The target is the UBX domain of UBX domain-containing protein 2 from the fission yeast Schizosaccharomyces pombe. Its binding site combines a helical surface with neighbouring loops, and the binder is an antibody Fv.

Target sequence: PGPNVTRIQIRMPNGARFIRRFSLTDPVSKVYAYVKGVAEGADKQPFSLTFQRKSLWTSLDSTIKEAGIQNTALQFE

Starting design: VH: EVQLVESGAEVKKPGSSVKVSCKASGGTSKVYYISWVRQAPGQGLEWMGRIIPLLGMVRYAQKFQGRVTITADESTSTAYMELSSLRSEDTAVYYCARETFRKPSKFDSYWGQGTTVTVSS VL: QSALTQPASVSGSLGQSVTISCTGTSSDPRLLEHISWYQQHPGKAPNLMIYDSNRASGVSNRFSGSKSGNTASLTISGLQAEDEADYYCSSPLSILTVVFGGGTKLTVL

Modelled complex:
């Protein structure tokens, strides 16, 4: 806990939502790995995460802070 | 700088399988993509599939679904593409490409030299 | 066919400029969100030239990329004989799905 903690929500197409805390210094790939582990079917099929209609796949090696997704909702696709 | 070396040329009979390897040297990024792209004689580039080894995520072009398997072994820095049930139309040069983003706007793409696969009876 | 359409060939004279287009043929909003340009000389592997508007390392500033609407463009100024090659655009449709245009043969006159 502290100033480096952030919340990220994952919005599923069926309306379900996942919310988890991350560090601002965590790589975006860690968010993908979390979703792969918890969302139904995500371990079996590839998926995308988008913010403001832009895919985050070019930012996998960026930190959450660098990608500008702290305290936001991401769309699962 | 990354260098990709693919396995040697292959001559195959229809109905058989081929497995092409792609070994990387250099490169420090833990997050990267490997794409496999083929090119039939006189034709354009045809994407076959892509893998993100760190996440264990892979997807194939619909045309190859069911015949292609793409894998990666990070311990040897080697990716593989296996294509089964070969036909004469599969005669092509098969390329691997390693793709990385050092930041969202800084994309790098390094290609192997290509592996010629000839399918003939 | 391909979701990205390129002219089959273009030509230009030494020292002049040429533009190669890459047009999206589908309503998919991800098409052309990002675009790459590759140069391929005969018998060689493709080589990355441009990602969006950014040149790859070592690529001459004679090469530039731009996008307007559903069309991306590669512009080569000060044409040289060595620029004669095939050029491909490429765009991701998802994190793991990529499409290539059909390619454009550039002839330098």
């Amino acid at each position: 806990p502290g100033p480096n903690v952030t919340r990220i929500q994952i919005r599923m197409p069926n309306g379900a939502r996942f919310i988890r805390r991350f560090s601002l210094t965590d790589p975006v790939s860690k968010v993908y790995a979390y979703v792969k582990g918890v969302a139904e079917g995500a371990d079996k099929q590839p998926f995308s995460l988008t913010f403001q209609r832009k895919s985050l796949w070019t930012s996998l090696d960026s930190t959450i802070k660098e990608a500008g997704i702290q305290n936001t909702a991401l769309q699962f696709e | 700088e990354v260098q990709l070396v693919e396995s040697g040329a292959e001559v195959k009979k229809p109905g058989s399988s081929v497995k092409v390897s792609c070994k990387a040297s250099g490169g420090t990024s833990k997050v990267y993509y490997i794409s496999w792209v083929r090119q039939a004689p006189g034709q354009g580039l045809e994407w076959m599939g892509r893998i993100i080894p760190l996440l264990g995520m892979v997807r194939y072009a619909q045309k190859f679904q069911g015949r292609v398997t793409i894998t990666a072994d990070e311990s040897t820095s080697t990716a593989y593409m296996e294509l089964s049930s070969l036909r004469s139309e599969d005669t092509a040069v098969y390329y691997c490409a390693r793709e990385t983003f050092r930041k969202p706007s800084k994309f790098d793409s390094y290609w192997g030299q290509g592996t010629t696969v000839t399918v003939s009876s | 066919q391909s979701a990205l359409t390129q002219p089959a060939s273009v030509s230009g004279s030494l020292g002049q400029s040429v533009t190669i287009s890459c047009t999206g043929t589908s309503s998919d909003p991800r098409l052309l969100e990002h675009i790459s340009w590759y140069q391929q000389h005969p018998g060689k592997a493709p080589n990355l030239m441009i990602y969006d508007s950014n040149r790859a390392s070592g690529v001459s500033n004679r090469f530039s990329g731009s996008k307007s609407g559903n069309t991306a463009s590669l512009t080569i100024s000060g044409l040289q004989a060595e620029d004669e090659a095939d050029y491909y655009c490429s765009s991701p449709l998802s994190i793991l799905t990529v499409v290539f245009g059909g390619g454009t043969k550039l002839t330098v006159l």

Nothing here is measured in the laboratory: structures and binding effects alike are computational predictions. Binder residues carry H: for the heavy chain or L: for the light chain, and target residues have no prefix. Numbering runs sequentially along each chain.

The helical part of the site presents S29, Y32, A33 and K36, while the loops supply P46, F47 and the stretch from W57 to S62. At the start, H:Y33, H:F101, L:P92 and L:I95 gather around W57. H:L55 lies against the helix, H:M57, H:R59 and L:L96 meet P46, and H:V31 covers L60 and D61. Each variant is made from, and compared with, the best design so far, called the working design.

## Variant 1: L:P92I

L:P92, in CDR-L3, rests against target W57 and is replaced by isoleucine. The variant is a keeper, predicted to bind the target better, and becomes the working design.

Isoleucine retains the W57 contact, and L:H34 now joins it there. A branched hydrophobic side chain may fit the indole ring better, or removing proline's backbone constraint may let the light-chain loops settle around it.

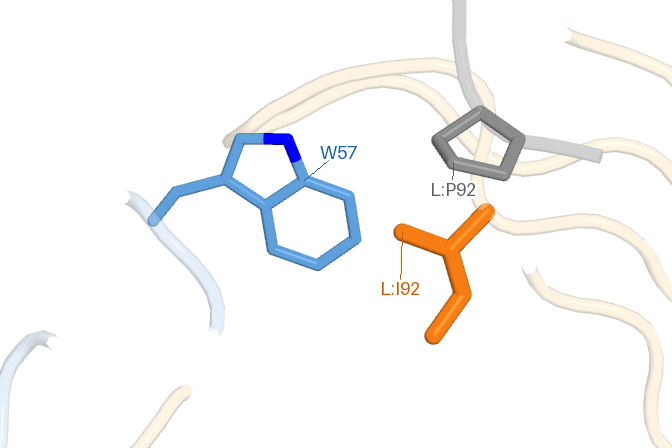
L:P92I beside target W57, with the old side chain in gray, the new one in orange and the target in blue. Dashes in these pictures mark polar contacts in a single prediction; the discussion ignores those that don't recur across predictions.

## Variant 2: H:K103S

Serine replaces H:K103, a CDR-H3 lysine that only grazes T58. The upshot is about the same predicted binding, so the lysine stays.

Serine lightly brushes T58 and S62, and a salt bridge appears between L:E33 and target K54 without net benefit. The lysine's length and charge seem to contribute little.

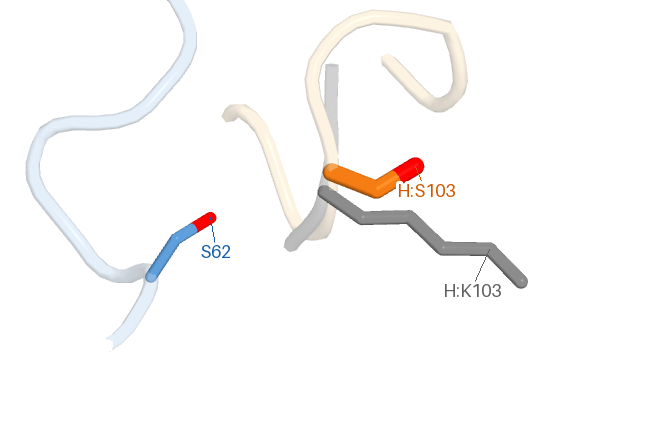
H:K103S beside target S62.

## Variant 3: H:M57I

H:M57, in CDR-H2, lies across P46 and F47. Applied to this binder, its substitution by isoleucine is predicted to be highly detrimental, and methionine is retained.

No reliable bound arrangement emerges, so there are no new contacts to interpret. Both residues are hydrophobic, but isoleucine branches next to the backbone and may be unable to follow the surface as flexible methionine does.

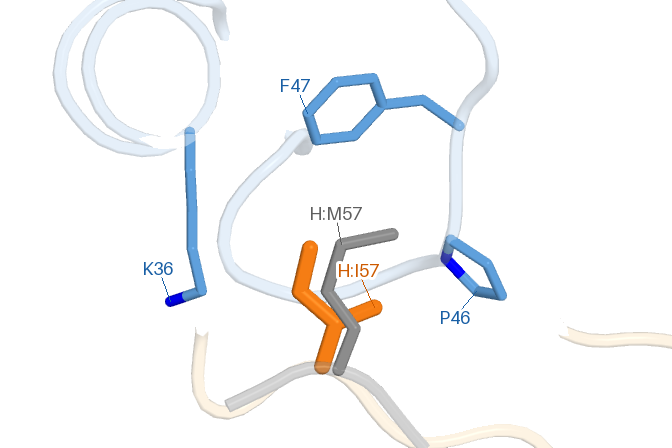
H:M57I with target K36, P46 and F47.

## Variant 4: H:I52L/H:K106D/L:I35L

H:I52 in CDR-H2 just reaches L60, while H:K106 in CDR-H3 and L:I35 in CDR-L1 make no persistent target contact. It would seem that these substitutions leave predicted affinity slightly higher, and all three enter the working design.

H:L52 still only skims L60 and the other two remain without steady contacts, so the interface does not explain the gain. Internal packing or the charge reversal could matter, but no substitution can be credited separately.

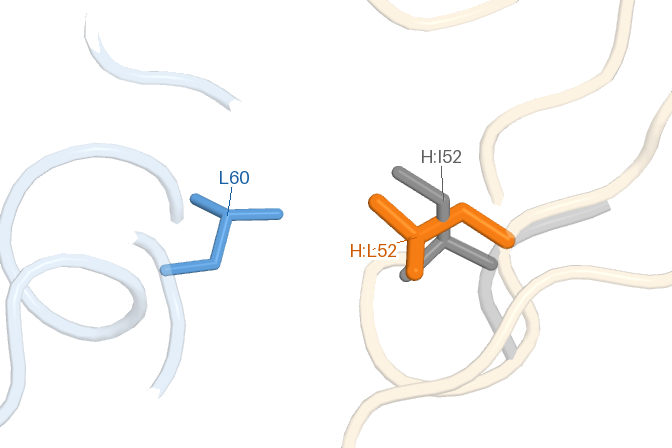
H:I52L beside target L60.

## Variant 5: H:K103Y

H:K103, with its faint contact to T58, now becomes tyrosine. This binder is expected to hold the target about as tightly as the working design, which stays as it is.

Tyrosine leans on S62 and hydrogen-bonds to the backbone of E66. Meanwhile, T58 loses its contact with H:P104 and gains one with L:H34. Attractive new contacts need not add affinity, perhaps because rearrangement or displacing water offsets them.

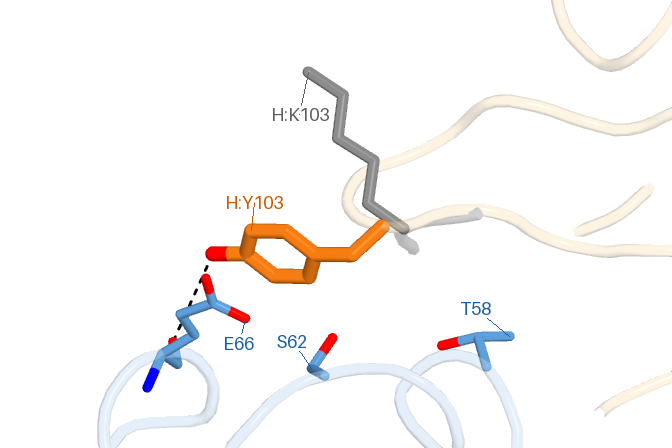
H:K103Y with target T58, S62 and E66.

## Variant 6: H:F101S/H:P104Y/L:S94M

In CDR-H3, H:F101 covers W57 and T58, and H:P104 also meets T58. L:S94 in CDR-L3 sits at the fringe of W57. Predicted affinity after these substitutions is sharply reduced, and none is kept.

The binder can no longer be placed with confidence. Removing the phenyl ring from W57 is a plausible cause, although either accompanying change could also disturb the loops.

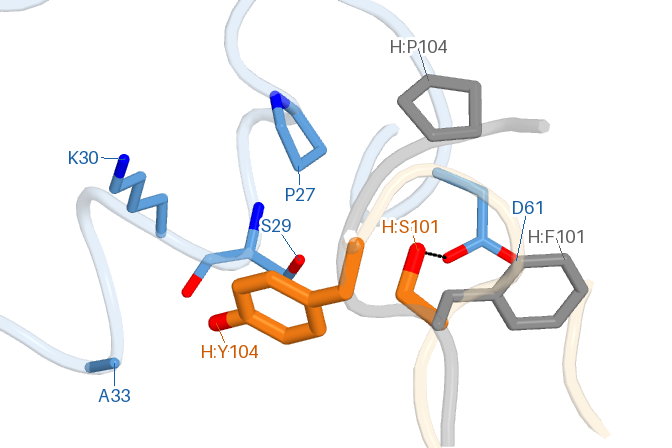
H:F101S/H:P104Y, with the old binder laid onto the new pose, near target P27, S29, K30, A33 and D61.

## Variant 7: L:S94G

L:S94, in marginal contact with W57, loses its side chain to become glycine. This variant is one to drop, as it is predicted to bind worse.

Glycine still grazes W57, while H:M57 loses its contact with P46. The local contacts explain little. Glycine may loosen CDR-L3 or remove a useful polar group.

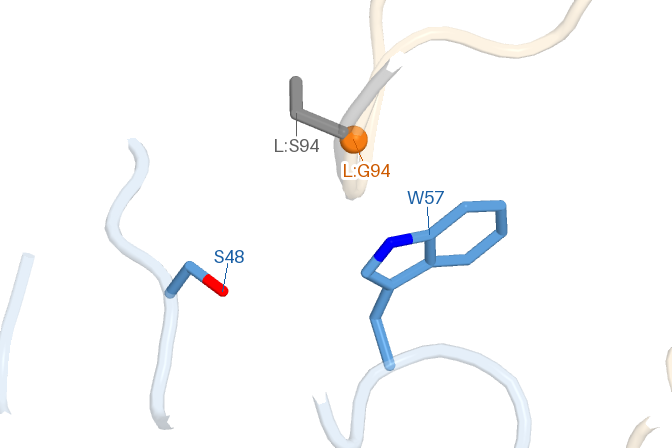
L:S94G with target S48 and W57.

## Variant 8: H:L52Y/H:V58W/L:S94F

Aromatic residues replace three peripheral ones: H:L52 and H:V58 of CDR-H2, which skim L60 and P46 respectively, and L:S94 beside W57. The upshot is far worse predicted binding, and the set is discarded.

No dependable complex is obtained. The rings may crowd the interface or distort the loops, since a light contact does not guarantee spare room. Their individual effects cannot be separated here.

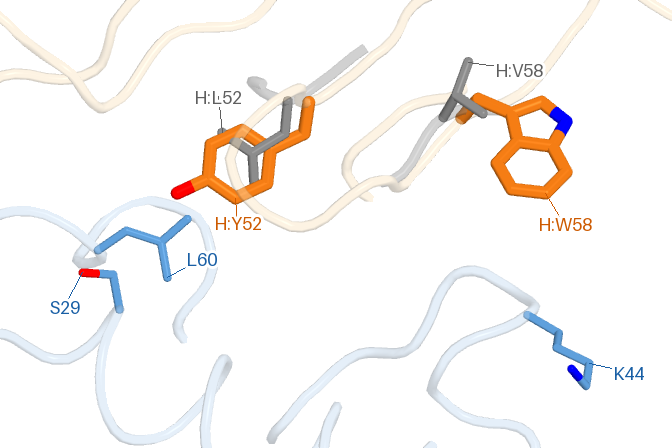
H:L52Y/H:V58W with target S29, K44 and L60.

## Variant 9: H:M57W/H:F101L/H:R102Y

H:M57 rests on P46 and F47, H:F101 rests on W57 and T58, and its CDR-H3 neighbour H:R102 just reaches D61. Applied together, the substitutions are predicted to be detrimental to binding and are not carried forward.

The new tryptophan keeps methionine's partners and adds Y32, leucine keeps those of phenylalanine, and H:Y102 makes a backbone hydrogen bond to S62. Elsewhere H:L55 gains K36 and L:H34 gains T58, but H:P104 loses T58 and L:I95 loses Y32. The rearrangement may cost more than the added contacts return.

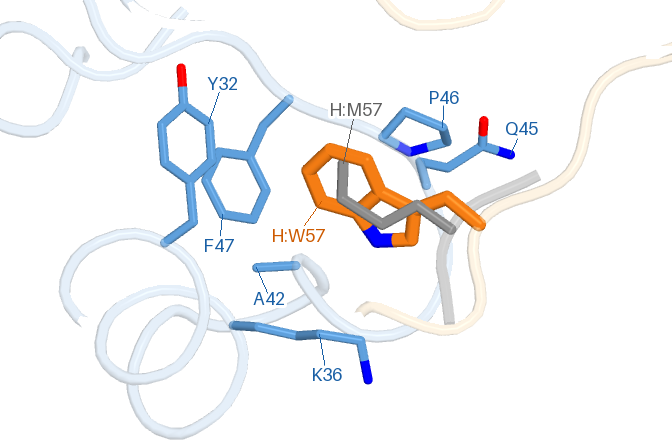
H:M57W with target Y32, K36, A42, Q45, P46 and F47.

## Variant 10: H:F101N

Polar asparagine replaces the H:F101 ring that lies against W57 and T58. It would seem that this leaves modelled affinity lower, so phenylalanine stays.

Asparagine holds T58 but loses W57. H:R102 forms a salt bridge with D61, and L:H34 replaces H:P104 against T58. The salt bridge apparently cannot make up for lost nonpolar contact with the tryptophan.

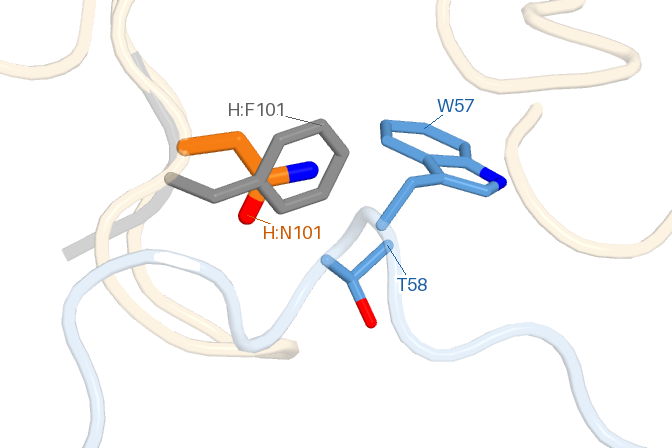
H:F101N with target W57 and T58.

## Variant 11: L:S94F

L:S94, at the edge of W57, becomes phenylalanine, this time with no other change. The resulting binder is expected to bind less tightly than the working design and is set aside.

Despite its size, the ring only brushes W57, and H:M57 again loses P46. The added hydrophobic bulk seems to find no surface to bury itself against.

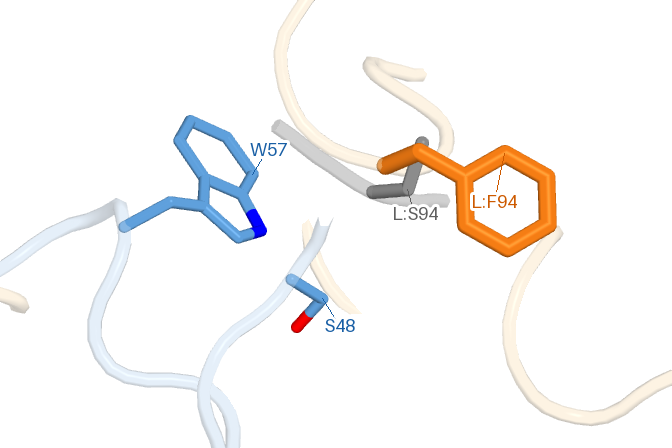
L:S94F with target S48 and W57.

## Variant 12: H:K103S

Serine again replaces H:K103 at the margin of T58, now in a design carrying the substitutions of variant 4. Computed affinity is essentially unchanged, and the working design keeps its lysine.

As before, serine skims T58 and S62. Elsewhere H:M57 exchanges P46 for K36. With lysine, serine and tyrosine performing alike, this position appears tolerant.

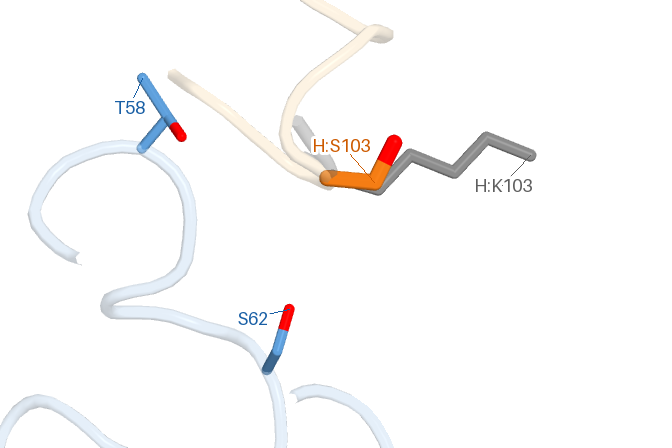
H:K103S with target T58 and S62.

## Variant 13: H:R102Y/L:H34W/L:S94W

L:H34 in CDR-L1 sits against W57, while H:R102 and L:S94 make glancing contacts with D61 and W57 respectively. The variant is another to drop, with far worse predicted binding.

Its placement on the target is uncertain. Two new tryptophans may overfill the space around target W57, though a contribution from H:R102Y cannot be excluded.

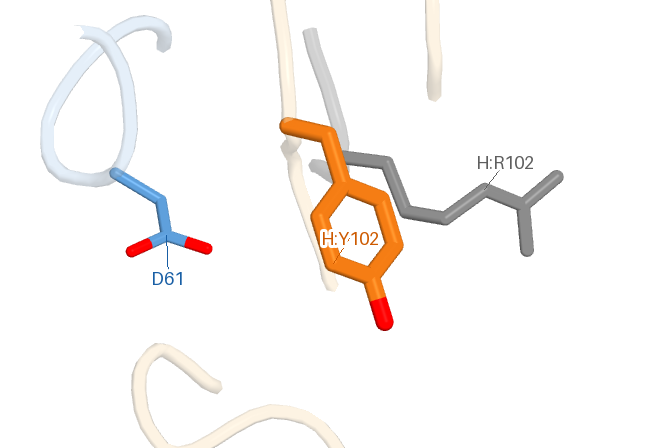
H:R102Y beside target D61.

## Variant 14: L:S94D

Aspartate brings a negative charge to the place where L:S94 grazes W57. The upshot is better predicted binding, and L:S94D joins the working design.

Aspartate also only grazes W57, so direct contacts do not explain the gain. H:M57 loses P46, just as with glycine and phenylalanine here, which means that loss cannot by itself account for their poorer results. A short polar side chain may support the loop, and its charge may suit this positively charged domain.

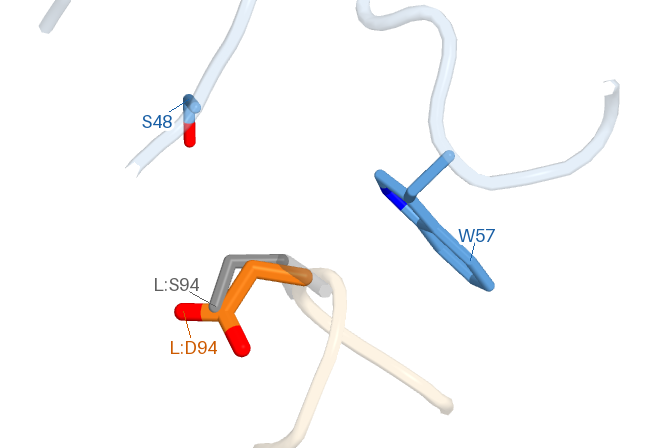
L:S94D with target S48 and W57.

## Variant 15: H:P104L/L:D94Y/L:I95F

H:P104 now lies against T58 and S59. In CDR-L3, L:D94 borders W57 and L:I95 spans Y32 and W57. Applied to this binder, the three substitutions are predicted to be severely detrimental, and none is adopted.

H:L104 has no lasting target contact, H:Y33 hydrogen-bonds to the W57 backbone, and L:Y94 makes a backbone hydrogen bond to W57. L:F95 keeps W57 but trades Y32 for F47. H:L52 also settles onto L60, and H:K103 forms a salt bridge with E66. Losing the proline's contacts, the aspartate or the hold on Y32 may outweigh all these additions.

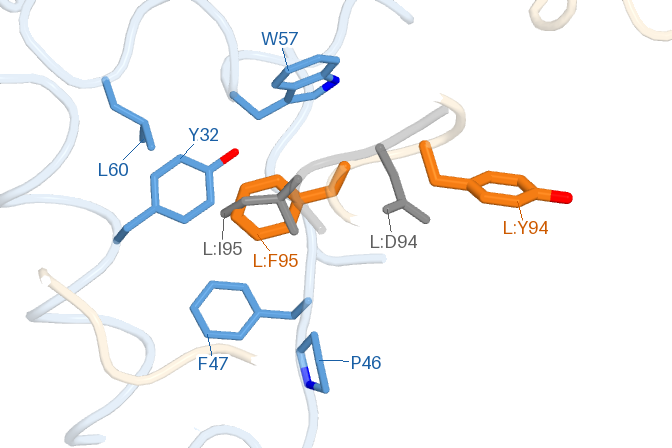
L:D94Y/L:I95F with target Y32, P46, F47, W57 and L60.

## Variant 16: H:F101L

The only change is leucine for H:F101, the ring covering W57 and T58. It would seem that predicted affinity ends up lower, and phenylalanine is retained.

Leucine reaches both residues and H:M57 regains P46, but T58 again passes from H:P104 to L:H34. Since asparagine causes the same shift, phenylalanine may both offer W57 an aromatic surface and hold CDR-H3 in position. Hydrophobicity alone appears insufficient.

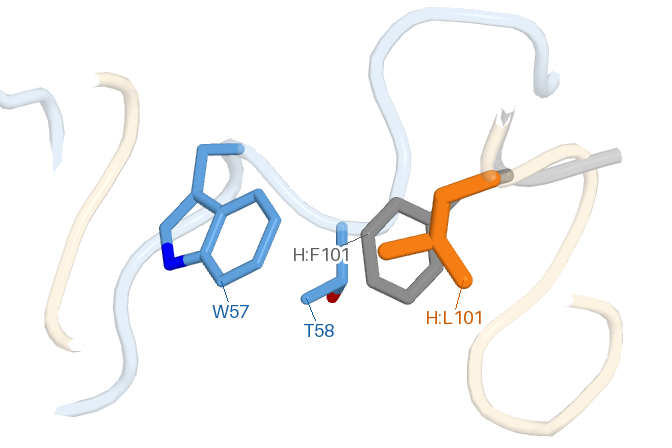
H:F101L with target W57 and T58.

## What the target favours

The best design overall is variant 14, which carries H:I52L/H:K106D/L:I35L/L:P92I/L:S94D. It is predicted to bind far better than the starting design, with moderate confidence in the modelled interface.

Final design: VH: EVQLVESGAEVKKPGSSVKVSCKASGGTSKVYYISWVRQAPGQGLEWMGRILPLLGMVRYAQKFQGRVTITADESTSTAYMELSSLRSEDTAVYYCARETFRKPSDFDSYWGQGTTVTVSS VL: QSALTQPASVSGSLGQSVTISCTGTSSDPRLLEHLSWYQQHPGKAPNLMIYDSNRASGVSNRFSGSKSGNTASLTISGLQAEDEADYYCSSILDILTVVFGGGTKLTVL

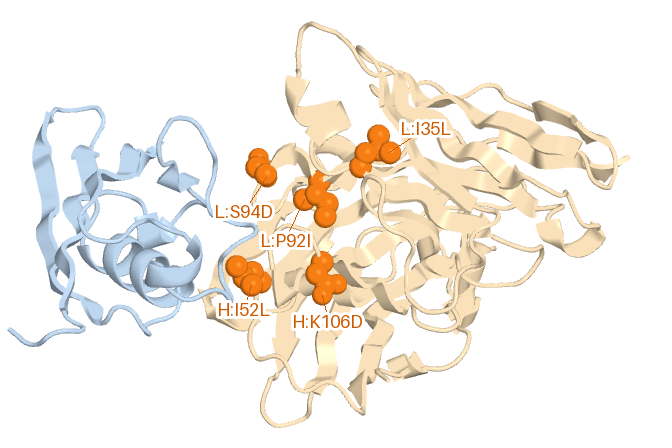
The final complex, with the target in pale blue, the binder in pale orange and side chains that differ from the start as orange spheres.

The predictions favour a snug, largely nonpolar enclosure of target W57, formed by H:F101, L:H34, L:I92 and L:I95. Phenylalanine is preferred to leucine or asparagine at H:101, and isoleucine to proline at L:92. Around this centre, H:P104 covers T58 and S59, H:V31 covers L60 and D61, H:L55 and L:I95 meet the helix at Y32, and H:R59 and L:L96 meet P46. Against F47, flexible methionine at H:57 is strongly preferred to isoleucine.

At the rim, the predictions favour short, acidic aspartate at L:94 over serine, and serine over glycine or phenylalanine, while H:103 accepts quite different side chains. They argue against removing the ring at H:101, introducing branching next to the backbone at H:57, or adding several bulky aromatic residues around the site at once.